# Editing a nanobody against a fibronectin type-III domain

The starting design was a 126-residue nanobody that sat against the strands and neighboring loops of its target, a fibronectin type-III domain-containing protein from Caldanaerobacter subterraneus subsp. tengcongensis. All structures and outcomes here were computed, and none was measured.

Target sequence: MTVPDEPVGFWVESIPGNDHTLLLTWSETKGAKYYEIYLVSDSTYKFIASTDKLEYYVTNLSPNTKYTFALIAVNELGPSNFVTASSTTDRGGHHHHHH

Starting nanobody: QVQLQESGGGLVMTGGSLRLSCAVSGRADYIKAYAWFRQAPGKEREFVSGMDSDDGTTYSADSVKDRFTISRDKTKNTVYLQMNSLKPEDTAVYYCAASYLYGSNSIYEEDLYSYWGQGTQVTVSS

Modelled complex:
């Protein structure tokens, strides 16, 4: 028995009309019992949540802001290597289109 | 899953010493950061001391610098907080915390840590 495989299919999506939330999704990871999600910036990590599901909504974010997250899979033996993914929250207020 | 259990709290006189222990169950080899936090009644939980488990670098809040020392015994999977020259303002519940991730600027932040013990009470009397 080994630590879980590194997660794959980790994706972060903006939610149209919701400028304070991002949706994280990933694939089922061999060996995982649960997952840990961290917010990443410049050599810092902030723990967001643990979940046994394959998706998570991160709320209370600032509008029009890029966020990077780290995901690890965890079992009784320990963590996988982490993977990262990023997205930008929807724009707050109004925005302009250029054509 | 990592579990943390603190022990060694109790009643001690001003100027006394106390050593807290944090037993780490599960595989500690992957933990990158350990810390002690404390919470006094009516106050927010605050950082006391922390450690990069890879290179052994330690960090301490100014209020406990030179009095408190974090250390780790890898063979016993135990983290310690040696507290010397105790003052009444050190009275608090002390929590051990751990994370699989480390960032030098985040070691001080409660939000880095995903694993927490239940706490042990330290009471310093006059």
């Amino acid at each position: 028995m080994t630590v879980p495989d590194e997660p794959v299919g980790f994706w972060v999506e903006s939610i149209p009309g919701n400028d304070h939330t991002l949706l994280l999704t990933w694939s089922e990871t061999k060996g995982a019992k649960y997952y840990e999600i961290y917010l990443v910036s410049d050599s810092t990590y902030k723990f967001i949540a643990s979940t046994d599901k394959l998706e998570y909504y991160v709320t209370n974010l600032s509008p029009n802001t890029k966020y990077t997250f780290a995901l690890i899979a965890v079992n009784e033996l320990g963590p996988s290597n982490f993977v990262t993914a990023s997205s930008t929250t929807d724009r707050g207020g109004h925005h302009h289109h250029h054509h | 899953q990592v579990q943390l259990q603190e022990s060694g709290g109790g009643l001690v006189m001003t100027g006394g010493s106390l050593r807290l222990s944090c037993a780490v169950s599960g595989r500690a080899d992957y933990i990158k950061a350990y810390a002690w936090f404390r919470q006094a009644p009516g106050k927010e939980r605050e950082f006391v001391s922390g450690m990069d488990s890879d290179d052994g670098t330690t960090y301490s809040a100014d209020s406990v610098k030179d009095r408190f020392t974090i250390s780790r015994d890898k063979t016993k999977n135990t983290v310690y907080l040696q507290m010397n020259s105790l003052k009444p303002e050190d009275t608090a519940v002390y929590y051990c915390a751990a994370s699989y991730l480390y960032g030098s600027n985040s070691i001080y932040e409660e939000d880095l840590y995903s694993y927490w013990g239940q706490g042990t009470q330290v009471t310093v009397s006059s």

Residues are numbered sequentially along each chain, without an antibody numbering scheme.

CDR3 supplied most of the interface. Its Tyr100 lay against target Glu36, Ile72, Val74 and Pro79, and its Leu101 against target Tyr38, Tyr45 and Phe82. Binder Ser106, Asp111, Leu112 and Ser114 lined the target strand from Thr44 to Phe47, while binder Tyr115 hydrogen-bonded to target Tyr34 and Glu36. From CDR1, Arg27 touched target Leu77, and Tyr30 met target Val3 and Pro79.

Each step was compared with the reference, the best design up to that point.

## Step 1: S104V

S104V left predicted binding about the same, so the reference stayed. Ser104 in CDR3 had only grazed target Ser43, and valine found no steady partner. Binder Tyr30 picked up target Gly78, with no evident benefit.

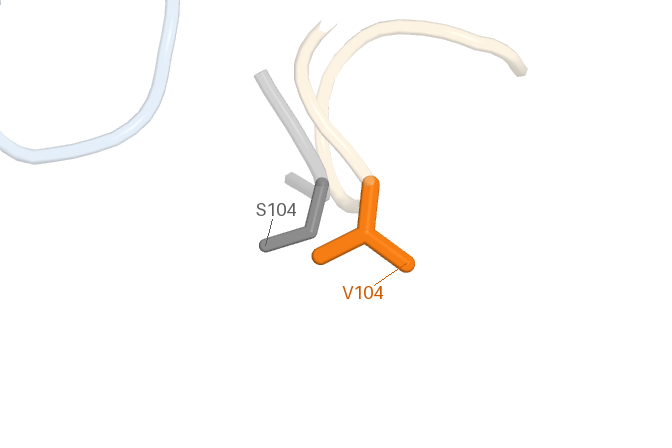
S104V, with no target residue near enough to draw; close-ups show old side chains in gray, new ones in orange and target residues in blue. These views use one predicted model apiece and draw its polar contacts as dashes; the discussion ignores those that don't recur across predictions.

## Step 2: R27L, Y100R, L101E, G103R

This combination was a far poorer predicted binder and had no reliable docking position. Charged residues replaced Tyr100 and Leu101, which had covered largely nonpolar target surface. Burying charge there is probably costly, though the loss of Arg27 beside target Leu77 or the new arginine at 103 could also have mattered.

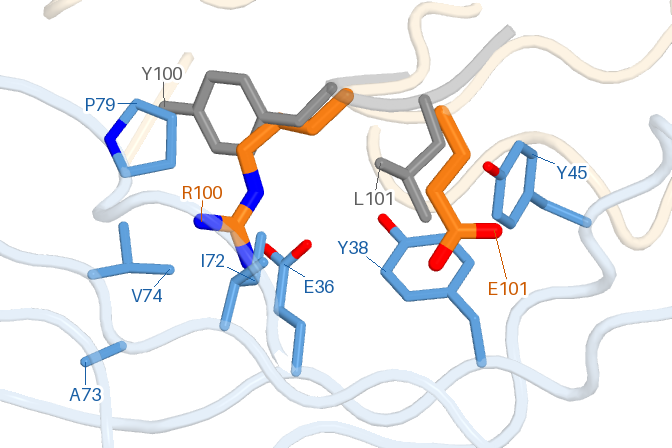
Y100R and L101E, overlaid on the earlier pose, near target Glu36, Tyr38, Tyr45, Ile72, Val74 and Pro79.

## Step 3: G103L, S104Y, S106I, D111V

These CDR3 edits gave a much poorer predicted binder, with no dependable pose. Gly103 and Ser104 had skimmed target Ser43, Ser106 had rested on target Thr44, and Asp111 had met target Lys46 while pairing backbones with Phe47. Larger or greasier side chains may have distorted the loop, and valine gave up a negative charge beside the lysine.

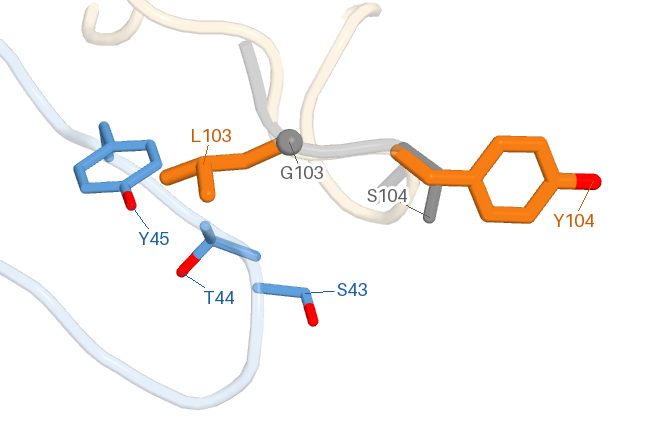
G103L and S104Y, overlaid on the earlier pose, beside target Ser43, Thr44 and Tyr45.

## Step 4: L101F, L112W, Y113L, Y115A

The result was a far poorer predicted binder that could not be placed with confidence. Both leucines had touched target Tyr45 and became bulky aromatics. Tyr113 had only brushed target Phe47, while alanine at 115 could not make the hydrogen bonds to target Tyr34 and Glu36. Crowding and lost bonds were both plausible causes.

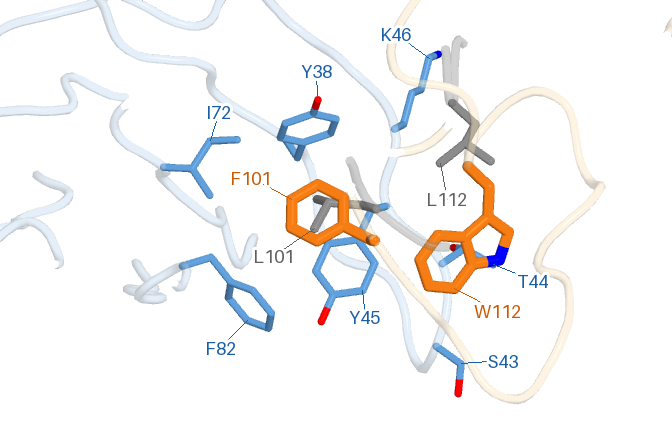
L101F and L112W among target Tyr38, Tyr45, Lys46, Ile72 and Phe82.

## Step 5: Y30L, Y100W, D111E, L112D

This variant was a much poorer predicted binder, its pose uncertain. The binder's two tyrosines against target Pro79 changed size, Asp111 lengthened beside target Lys46, and a charge replaced the leucine on target Tyr45. No single edit could be blamed.

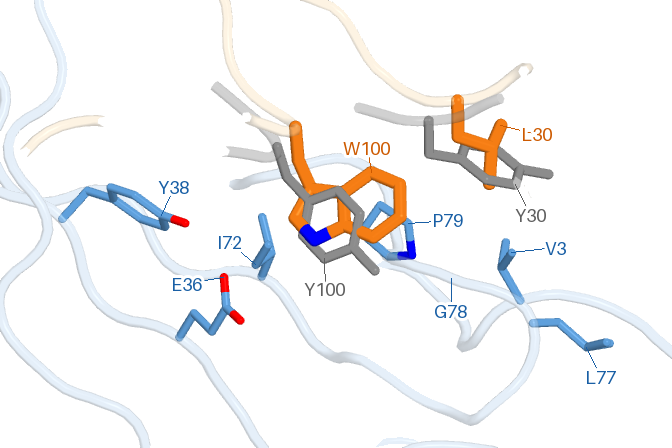
Y100W and Y30L near target Val3, Glu36, Ile72, Leu77, Gly78 and Pro79.

## Step 6: L112F

L112F produced a far better predicted binder and became the reference. Position 112 in CDR3 lay against target Tyr45 both before and after. With the partner unchanged, the likely explanation was fit: a flat aromatic ring can cover more of a tyrosine than a branched leucine can.

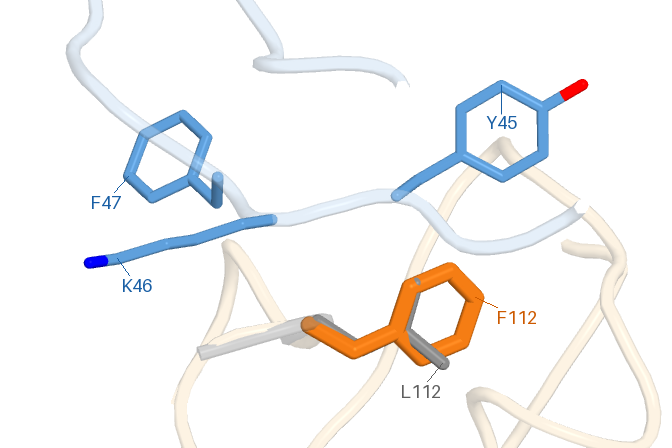
L112F beside target Tyr45, Lys46 and Phe47.

## Step 7: Y30I

With Y30I, the nanobody was a far poorer predicted binder and lacked a credible pose. In the reference, CDR1's Tyr30 spanned target Val3, Leu77, Gly78 and Pro79. Aromatic rings sit well against proline and flat glycine backbone, and the shorter, branched isoleucine probably could not cover that patch.

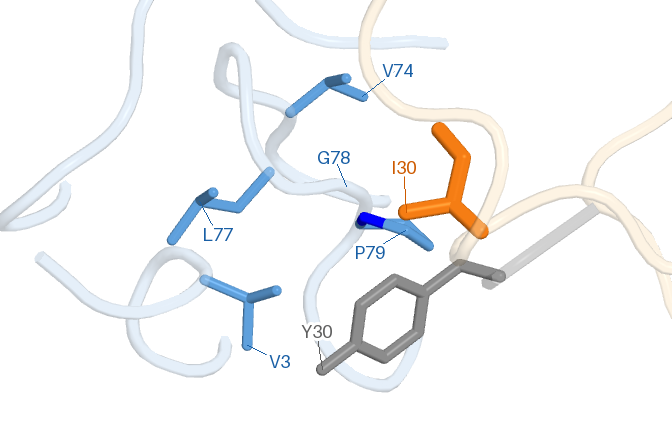
Y30I, overlaid on the earlier pose, near target Val3, Leu77, Gly78 and Pro79.

## Step 8: L101F

Alone, L101F made a much poorer predicted binder, with no trustworthy placement. Leu101 had nestled against target Tyr38 and Tyr45. Phenylalanine is also hydrophobic, so the trouble was probably shape, with too little room for a rigid ring.

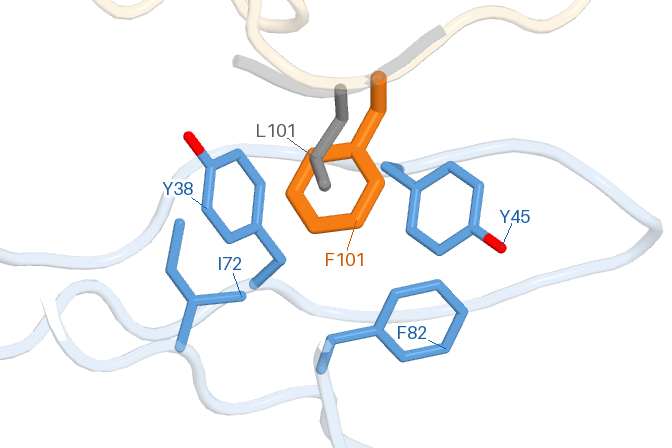
L101F among target Tyr38, Tyr45, Ile72 and Phe82.

## Step 9: L101N, Y102H, D111S, S114T

These edits yielded a far poorer predicted binder whose docking was unresolved. Polar asparagine replaced the leucine against the two target tyrosines, and serine removed the charge beside target Lys46. Tyr102 had just grazed target Tyr45, while Ser114 had hydrogen-bonded to target Tyr38 and touched Phe47. The lost leucine was a reasonable suspect, but was not isolated.

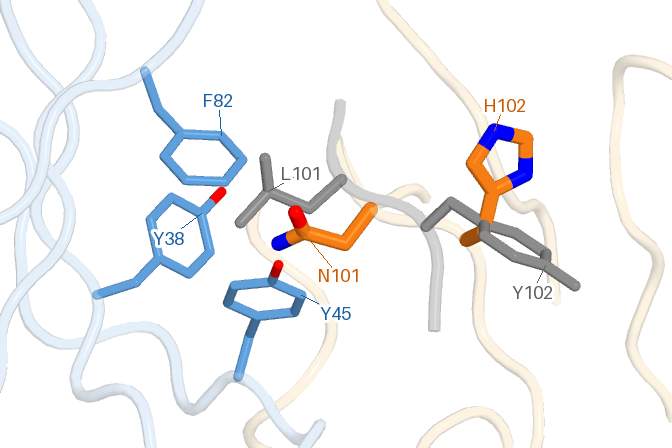
L101N and Y102H, overlaid on the earlier pose, near target Tyr38, Tyr45 and Phe82.

## Step 10: Y34F, D55T, Y102A, N105D

This set was a better predicted binder, and all four edits were carried forward. Binder positions 34 in CDR1 and 55 in CDR2 had no steady target contact before or after, and 102 still only skimmed target Tyr45. Asn105 had brushed target Ser43 and Thr44, whereas Asp105 hydrogen-bonded to Ser43. A carboxylate is a good acceptor for a serine hydroxyl, so that bond may have helped, but the credit belonged to the group.

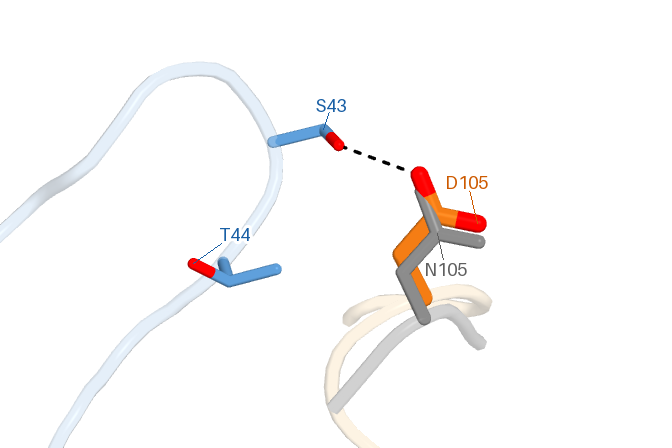
N105D beside target Ser43 and Thr44.

## Step 11: S99Y

S99Y was a much poorer predicted binder, leaving no convincing pose. Ser99 in CDR3 had made only glancing contact with target Tyr38. A large ring there may have collided with the target or displaced the binder's neighboring Tyr100 and Leu101.

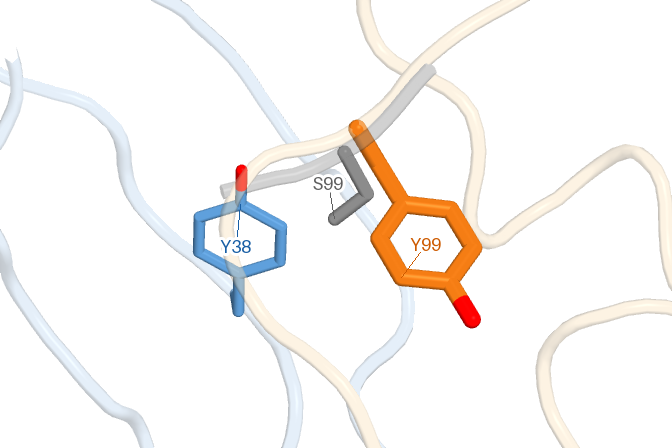
S99Y beside target Tyr38.

## Step 12: R27V, F112E, Y113I, Y115K

Together these made a far poorer predicted binder, without a reliable pose. Charged residues replaced Phe112 on target Tyr45 and Tyr115 at target Tyr34 and Glu36. Arg27, on target Leu77, and Tyr113, at the edge of target Phe47, also changed. Any attraction between the new lysine and Glu36 was evidently not enough to compensate.

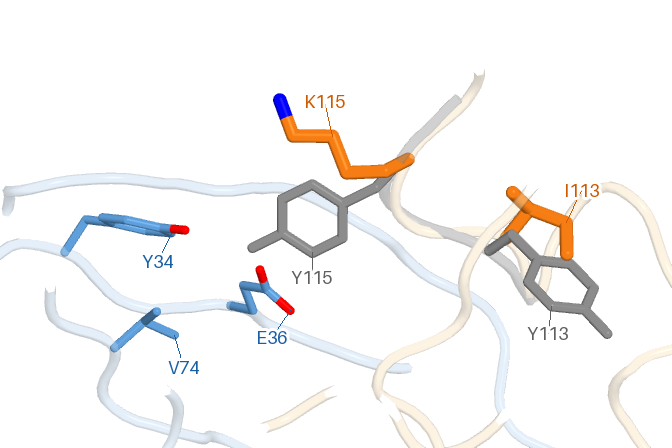
Y115K and Y113I, overlaid on the earlier pose, near target Tyr34, Glu36 and Val74.

## Step 13: Y115G

Y115G gave a poorer predicted binder. Tyrosine had leaned on target Glu36 and hydrogen-bonded to it and to target Tyr34, while glycine held no steady contact. Binder Ser114 gained a bond to Glu36, and binder Tyr100 lost target Gly78. The replacement bond apparently could not make up for the missing ring and hydroxyl.

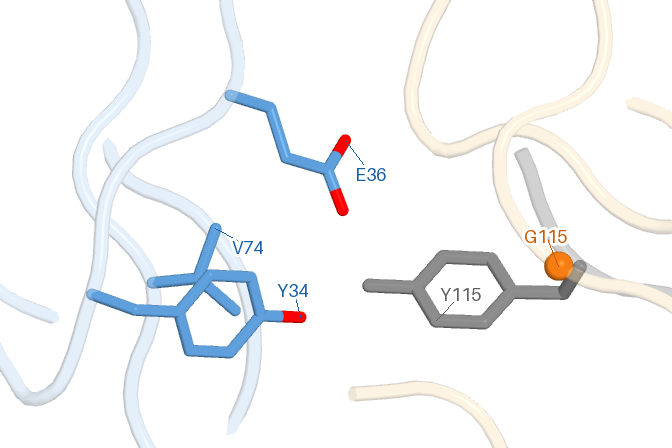
Y115G near target Tyr34, Glu36 and Val74.

## Step 14: F112N

Asparagine at 112 made the design a far poorer predicted binder. Where phenylalanine had pressed on target Tyr45, it only grazed Tyr38, Tyr45 and Phe47. Binder Ser106 traded its hydrogen bond to the Tyr45 backbone for contact with target Thr44. Binder Gln1 lost target Tyr34, and binder Tyr100 lost target Gly78, suggesting that the ring had helped seat the whole nanobody.

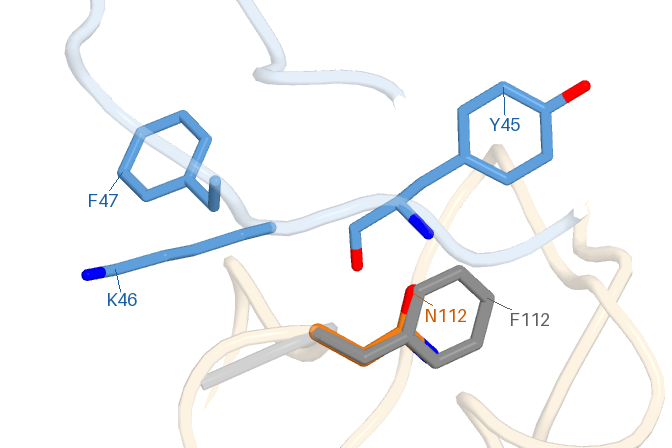
F112N beside target Tyr45, Lys46 and Phe47.

## Step 15: S114A

S114A was a better predicted binder and became the reference. Alanine kept the contact with target Phe47 but gave up serine's hydrogen bond to target Tyr38. The contacts alone did not explain the gain. Perhaps a methyl group suited these aromatic surroundings better than a hydroxyl that had to shed water.

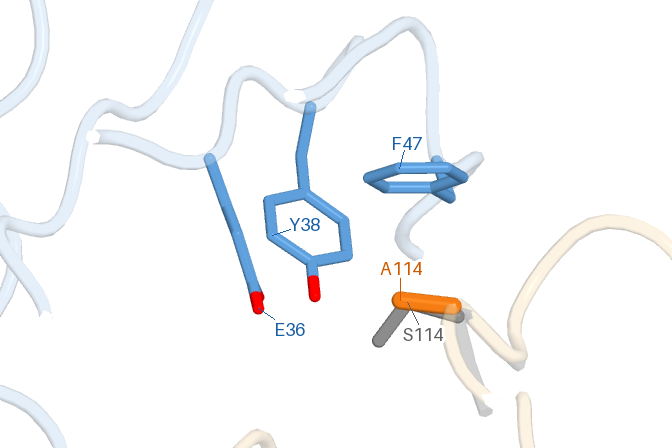
S114A among target Glu36, Tyr38 and Phe47.

## Step 16: F112H

F112H turned out to be a poorer predicted binder. Histidine still lay against target Tyr45 and added a hydrogen bond to its backbone. Binder Leu101 gained target Phe82, while binder Tyr100 lost target Gly78. The smaller, more polar ring probably preserved only part of phenylalanine's packing.

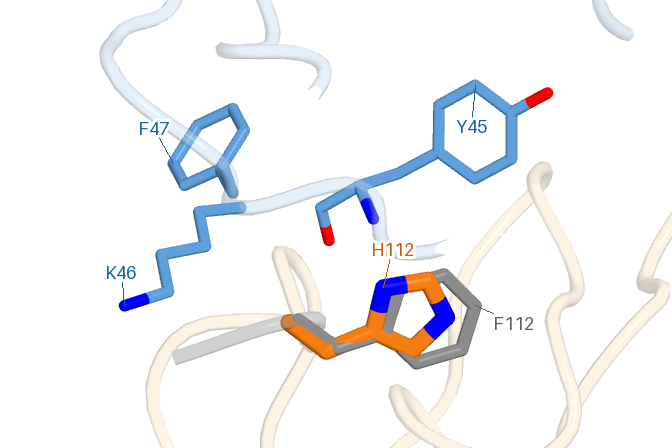
F112H beside target Tyr45, Lys46 and Phe47.

## What this target wants

The best design came from step 15 and carried Y34F, D55T, Y102A, N105D, L112F and S114A. It was a far better predicted binder than the start, with a confidently modelled interface.

Final nanobody: QVQLQESGGGLVMTGGSLRLSCAVSGRADYIKAFAWFRQAPGKEREFVSGMDSDTGTTYSADSVKDRFTISRDKTKNTVYLQMNSLKPEDTAVYYCAASYLAGSDSIYEEDFYAYWGQGTQVTVSS

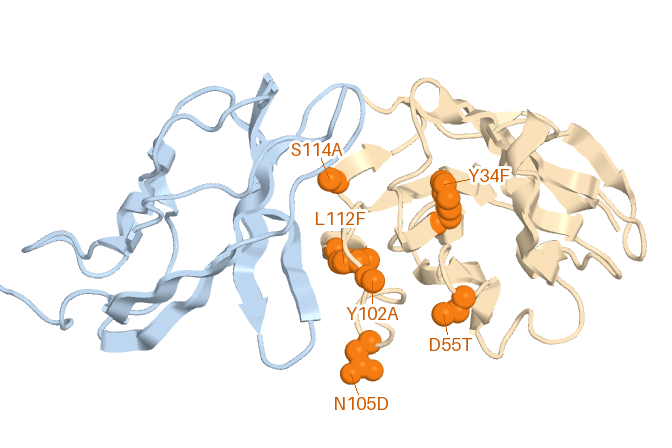
The whole final complex, with the target in pale blue, the binder in pale orange and side chains that differ from the start as orange spheres.

The predictions favor nonpolar side chains of the right shape around target Tyr45. At binder position 112, phenylalanine beat leucine, histidine and asparagine. At 101, against target Tyr38 and Tyr45, leucine was preferred to phenylalanine. They also favor binder Tyr30 over the target's Leu77–Pro79 loop, binder Tyr115 reaching target Tyr34 and Glu36, and small residues at binder 99 and 114, with alanine preferred at 114.

The evidence is weaker for binder Tyr100 on the patch around target Ile72 and Val74, Asp111 beside target Lys46 and Asp105 at target Ser43, since these changed only in groups. The predictions argue against bulky rings at 99 or 101, removing the tyrosines at 30 or 115, and trading nonpolar packing at 112 for polarity, even when that adds a hydrogen bond.